A protein surface that mixes charged side chains with oily ones poses a double problem: a binder has to cover the hydrophobic groups while giving the polar ones something in exchange for the water it displaces. Our site, a mostly helical and rather acidic patch on the regulatory protein GemA from Bacteroidaceae, is such a surface.

The target sequence: METTKRMIPKWMIKKLHVLYARYGLSEEQYRALILELTDGRTDTTKELTYAESQYLAGYITGANTTIKPVAERLIEKSLKWQRSAVLKRLQQIGVDTSSWDAVNAYLRSPRIAGKPLYELDSEELSALIPKLESIKRKQNG

The starting binder, a nanobody: QVQLQESGGGLVQAGGSLRLSCAVSGITFSIYSMYWYRQAPGKQRELVAIIATNGRTLYADSAKGRFTISRDNTKNTVYLQMDNLKPEDTAVYYCNASKIFGPYWGQGTQVTVSS

Predicted structure:
Amino acid sequence: METTKRMIPKWMIKKLHVLYARYGLSEEQYRALILELTDGRTDTTKELTYAESQYLAGYITGANTTIKPVAERLIEKSLKWQRSAVLKRLQQIGVDTSSWDAVNAYLRSPRIAGKPLYELDSEELSALIPKLESIKRKQNG
Amino acid sequence: QVQLQESGGGLVQAGGSLRLSCAVSGITFSIYSMYWYRQAPGKQRELVAIIATNGRTLYADSAKGRFTISRDNTKNTVYLQMDNLKPEDTAVYYCNASKIFGPYWGQGTQVTVSS
Repeated sequence: METTKRMIPKWMIKKLHVLYARYGLSEEQYRALILELTDGRTDTTKELTYAESQYLAGYITGANTTIKPVAERLIEKSLKWQRSAVLKRLQQIGVDTSSWDAVNAYLRSPRIAGKPLYELDSEELSALIPKLESIKRKQNG
Repeated sequence: QVQLQESGGGLVQAGGSLRLSCAVSGITFSIYSMYWYRQAPGKQRELVAIIATNGRTLYADSAKGRFTISRDNTKNTVYLQMDNLKPEDTAVYYCNASKIFGPYWGQGTQVTVSS
């Protein structure tokens, strides 16, 4: 049983509702964050503990982490992860990943990607990863 | 390594049904909330549904009454049953495993609903 804690005060309920709208979350996205934060206990602001409400406010505004709204963060984080995965494979193939010119010259080849690293969208980056794995395997075999 | 693999997409006529699956490996599946998102061409990725670790669900208004999210912790799989499909549901559907707001995503599966 979770220990009963101090519940969210009315002023913080109002603050959270203003904050999530200001930071670009839909109501559905906001309620999903509550459901995730509470491990399924609630999706309703007024049922948060005060501690939970402080954590959520800090997350939305980036006060705990200097971070964009949840939707933009999910997209941006995916791109960062995918770019790192591409760079790792390029290094394993023998591309000098300390040089942006070398990385982008390799990627600009139409057989590889046809674009520099930072012009590739998430779908293009995802497709590139198994292609680079195949190239690496052929070099070894 | 963590992998999320969506399957079950395809072409279906309006009014039809599809069941999407997302198989997850490389994490302790039971402690992650699982999401389905979708992204139509030229639009932002939007929430479809979430299922929390205790099985409680929440749906976007566009999905309520037609879609059902479920999970099987013994198979490390989350599902999205989509009934009464409409052309407006045409999108790439993504699963996402999240604990404290991120960060593992699948590659997506295409769903196309013809009129």

Residues are numbered sequentially along each chain, without an antibody numbering scheme. Each candidate is compared with its parent, the best design so far. All structures and effects here come from computer prediction, and none has been confirmed by experiment.

Problem: What happens when R56L replaces an arginine in the binder's CDR2 loop with leucine?

Solution: Predicted affinity decreases sharply. In the parent, R56 lies against target L35 and G40, hydrogen bonds to the backbone of R41 and forms a salt bridge with D43. Leucine's side chain can make neither polar link, which may be why the candidate has no reliable placement on GemA.

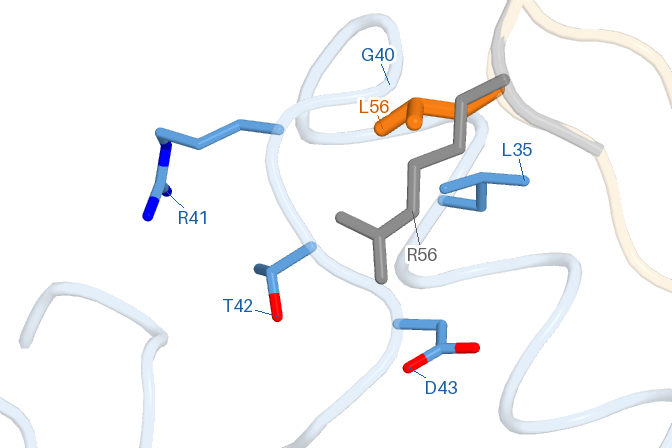
R56L beside target L35, G40, R41 and D43, with the old side chain gray, the new one orange and target residues blue. Here and below, any dashes link polar atoms that lie close in one sampled model; only those that persist from model to model count as bonds in the text.

Problem: How does reversing the charge at that position, with R56E, play out?

Solution: The candidate underperforms badly in silico, and its binding geometry is uncertain. Glutamate would bring a negative charge near target D43, probably turning an attraction into a repulsion.

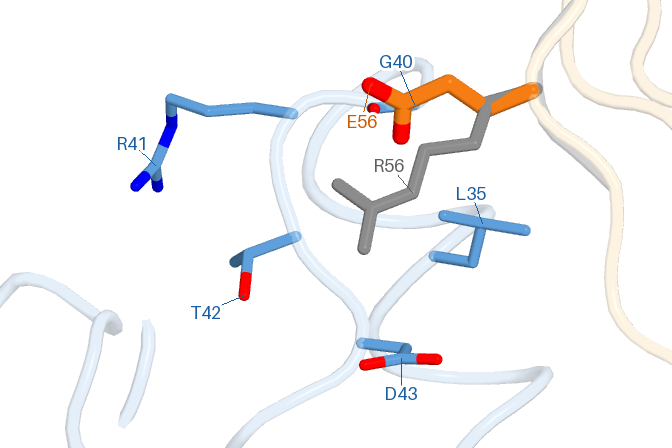
R56E with target L35, G40, R41 and D43.

Problem: Does it matter if L58I swaps a CDR2 leucine for its isomer?

Solution: Predicted binding is much weaker. Binder L58 rests against target R31 and D43, whereas the isoleucine version yields no trustworthy complex. The two residues are similarly hydrophobic, so shape is the likely cause: isoleucine branches closer to the backbone.

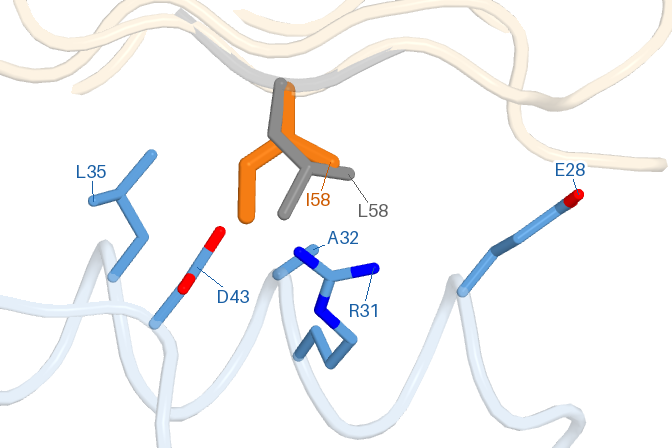
L58I among target R31, L35 and D43.

Problem: What does S98I, serine to isoleucine in CDR3, do?

Solution: The predicted effect is strongly negative. Binder S98 hydrogen bonds to target E36, and isoleucine would offer that carboxylate a bulky hydrocarbon in place of a hydroxyl. This mismatch is an inference, since the candidate cannot be positioned with confidence.

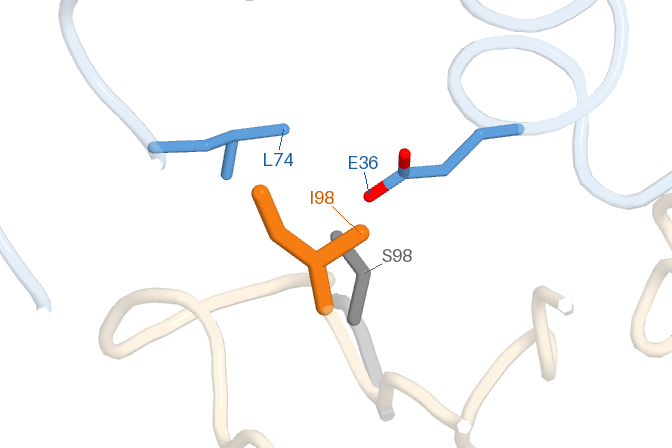
S98I with target E36 and L74.

Problem: How does CDR2 respond to an aromatic ring, introduced by T53Y?

Solution: The mutation is predicted to weaken binding greatly, leaving no dependable arrangement of the pair. Binder T53 only grazes target D39, so lost contacts do not explain the result. The ring may simply not fit.

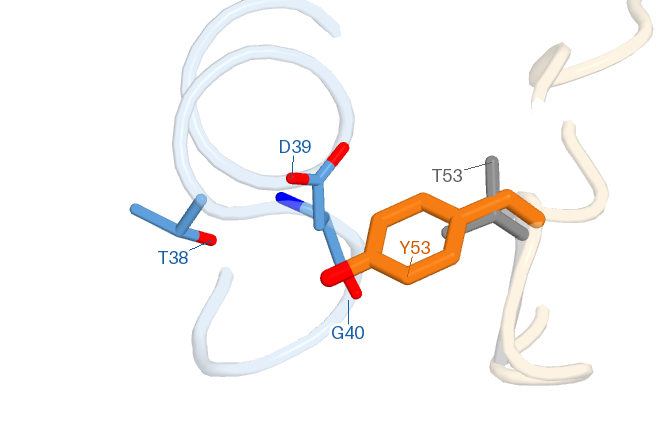
T53Y near target T38, D39 and G40.

Problem: What about S33N, which exchanges one polar residue for another in CDR1?

Solution: Predicted affinity decreases steeply. Binder S33 sits against target E36, and with asparagine no convincing complex emerges. Space beside the glutamate may be too tight for a larger side chain, even a polar one.

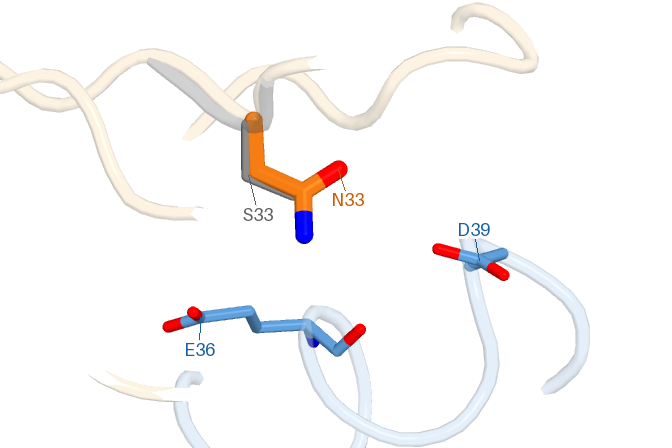
S33N beside target E36 and D39.

Problem: What follows when F101I trades a CDR3 ring for a branched aliphatic chain?

Solution: Predicted binding is weaker. Binder F101 nestles against target L33, L37 and Y59, with a backbone hydrogen bond to E36, while I101 merely brushes Y55. The binder shifts: its I100 now meets target E36 and Y59, and its R56 gains a bond to the G40 backbone but loses the D43 salt bridge. The broad ring apparently anchors this hydrophobic patch better.

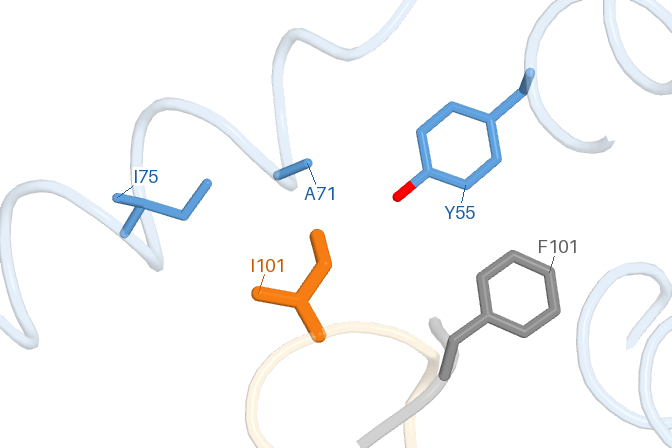
F101I with target Y55, A71 and I75.

Problem: What is the effect of removing a hydroxyl from CDR1 with Y35F?

Solution: The candidate underperforms in silico. Binder Y35 touches target A32 and E36 and hydrogen bonds to the latter. Phenylalanine still leans on E36 but loses the bond and the A32 contact, suggesting that the hydroxyl helps compensate the glutamate for displaced water.

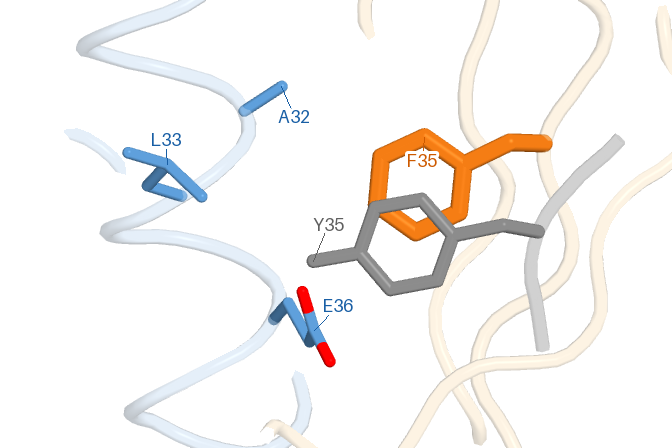
Y35F next to target A32, L33 and E36.

Problem: How does the binder fare with A52D, which puts an acid in CDR2?

Solution: Predicted binding is far weaker, with no well-defined complex. The methyl group of binder A52 meets target L35. Aspartate adds bulk and charge at that hydrophobic contact, and either could be responsible.

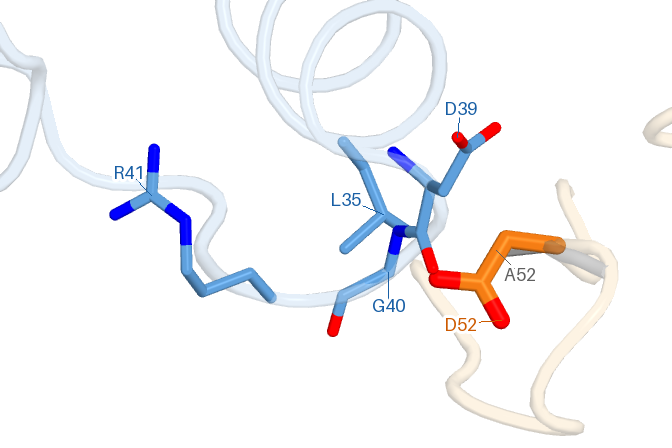
A52D with target L35, D39 and G40.

Problem: And if aspartate goes into CDR1 instead, as Y35D?

Solution: The predicted effect is negative and large, and the binder's position becomes uncertain. Aspartate lacks the ring and hydroxyl with which Y35 engages target A32 and E36, and its charge would probably repel E36 as well.

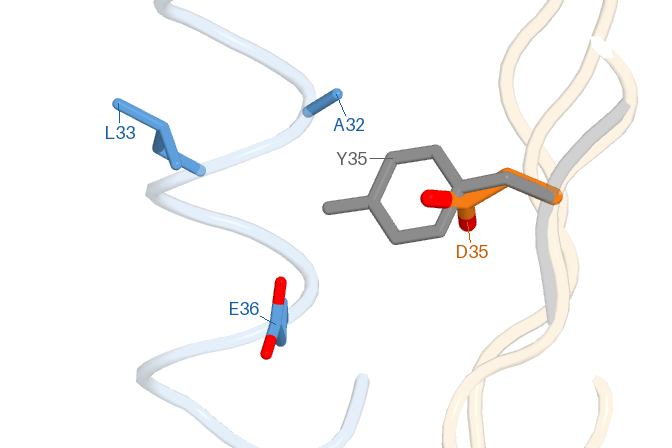
Y35D beside target A32, L33 and E36.

Problem: Does exchanging one positive CDR3 residue for another, K99R, change anything?

Solution: Predicted affinity increases, and this candidate becomes the parent. Binder K99 hardly reaches target E36, but R99 makes a backbone hydrogen bond to it and a salt bridge with D39. Arginine's longer reach and broad charged tip plausibly suit that aspartate. The binder also shifts, bringing its F101 against target L56, so the benefit may extend beyond the mutated position.

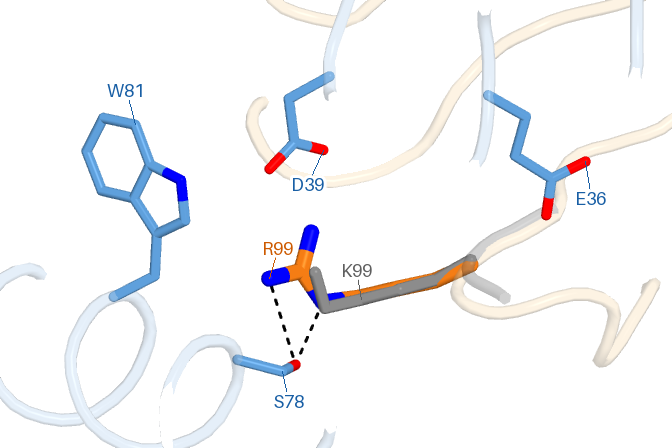
K99R with target E36, D39, S78 and W81.

Problem: What does a neighbouring arginine, S98R, do to the new parent?

Solution: It is predicted to weaken binding severely. A positive charge near target E36 sounds attractive, yet the serine's hydrogen bond to that residue gives way to no credible bound structure. Together with S98I, this suggests that the position needs a small side chain.

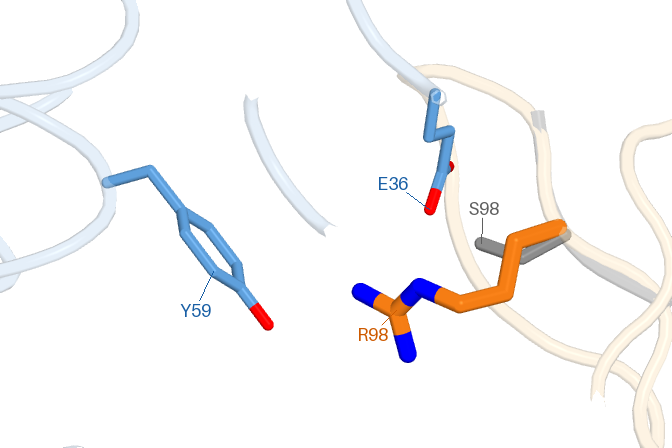
S98R near target E36 and Y59.

Problem: What comes of enlarging a CDR2 alanine to tyrosine with A52Y?

Solution: The candidate underperforms by a wide margin in silico and cannot be placed reliably. Since both charged aspartate and neutral tyrosine fare poorly here, limited room against target L35 is the simplest shared explanation.

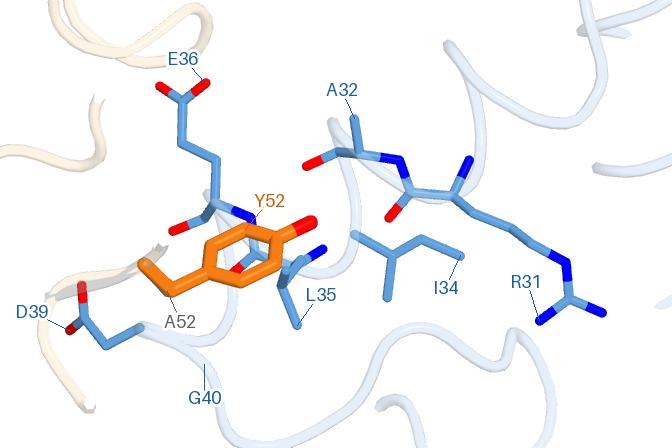
A52Y among target A32, L35, E36 and G40.

Problem: How does I100N, which makes a hydrophobic CDR3 residue polar, turn out?

Solution: The mutation is predicted to strengthen binding and is carried forward alongside K99R. Binder N100 keeps the backbone hydrogen bonds that I100 makes to target E36 and Y55, but gives up the packing against Y55 as the binder repositions. These contacts do not explain the gain, though asparagine might be more comfortable if the position is partly exposed to water.

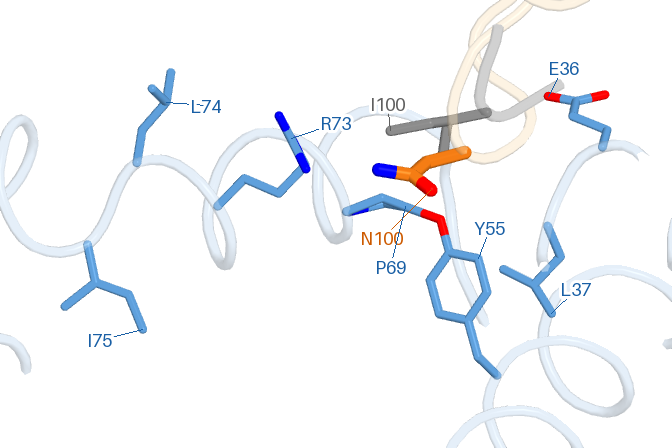
I100N with target E36, L37 and Y55.

Problem: What if R99H places histidine in CDR3?

Solution: Predicted affinity decreases, so arginine stays. H99 retains the backbone hydrogen bond to target E36 but loses the D39 salt bridge, as might be expected of a shorter, mostly neutral side chain. The framework moves too: binder Y37 loses its hydrogen bond and packing with target Q29, which binder L47 now touches.

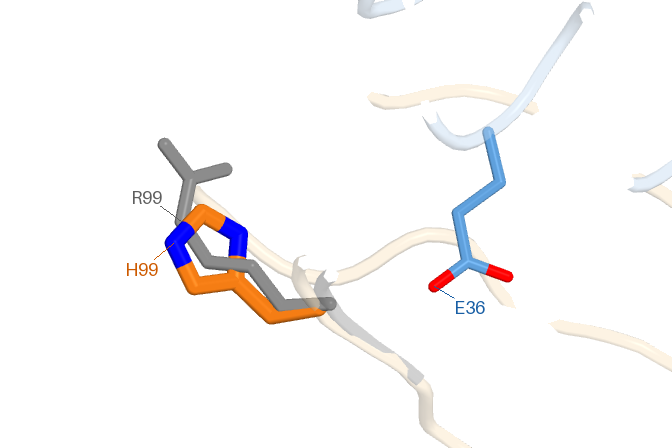
R99H beside target E36.

Problem: How does isoleucine serve in CDR2, in the mutation R56I?

Solution: Predicted binding is much weaker, and no clear binding mode appears. Like leucine, isoleucine cannot reproduce the arginine's links to target D43 and the R41 backbone. Hydrophobic contact alone seems insufficient here.

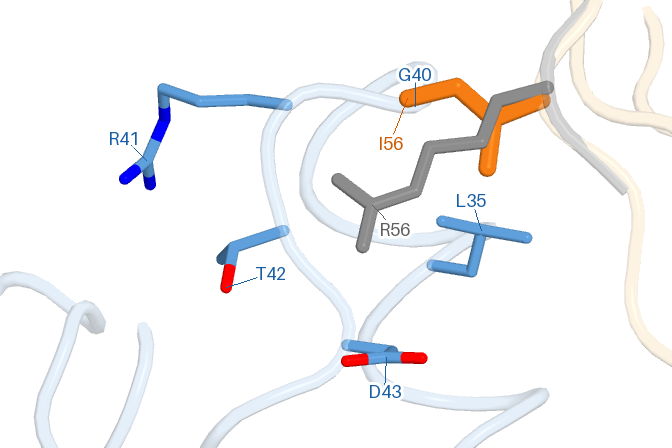
R56I with target L35, G40, R41 and D43.

Problem: What happens when Y35H gives CDR1 a different polar ring?

Solution: The predicted effect is strongly negative. Binder Y35 presses on target E36 and hydrogen bonds to it, whereas H35 scarcely touches it, perhaps for lack of reach. The binder also shifts, separating its Y37 from target Q29 and its L47 from target E28.

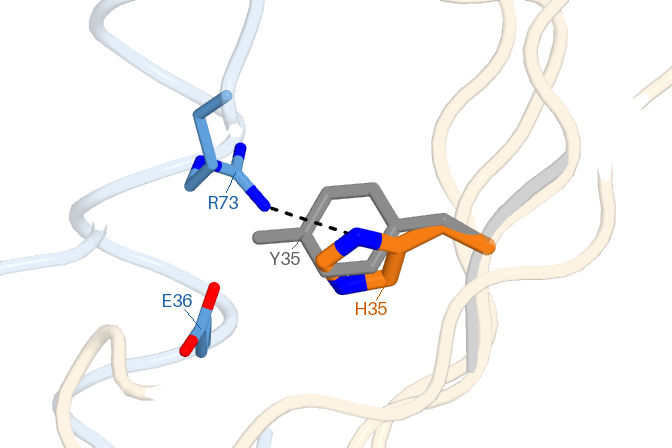
Y35H near target E36 and R73.

The best design overall carries K99R and I100N. It far outperforms the starting nanobody in silico, and its interface is predicted with confidence.

Its sequence: QVQLQESGGGLVQAGGSLRLSCAVSGITFSIYSMYWYRQAPGKQRELVAIIATNGRTLYADSAKGRFTISRDNTKNTVYLQMDNLKPEDTAVYYCNASRNFGPYWGQGTQVTVSS

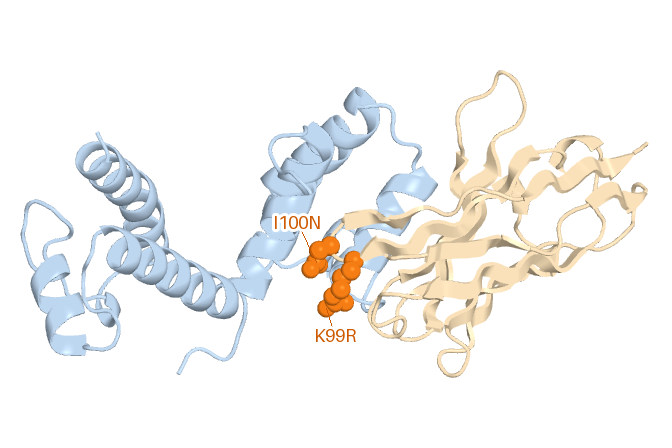
The whole complex, with GemA pale blue, the binder pale orange, and the K99R and I100N side chains as orange spheres.

So what does GemA want from a binder? The predictions favor a close-fitting, polar surround for target E36. Binder Y35 and S98 hydrogen bond to it, S33 sits against it, and the backbone of positions 99 to 101 adds further bonds. That argues for small serines at 33 and 98, and for tyrosine, with both its length and its hydroxyl, at 35.

Around this centre, the predictions favor arginines at binder positions 56 and 99, paired with target D43 and D39 respectively, and phenylalanine at 101 to cover the hydrophobic patch around target L33, L37, L56 and Y59. Asparagine is preferred to isoleucine at binder position 100, for reasons that remain unclear. The changes to avoid in the binder are added bulk at 33, 52, 53 or 98, altered branching at L58, acids at 35, 52 or 56, and the loss of either salt bridge.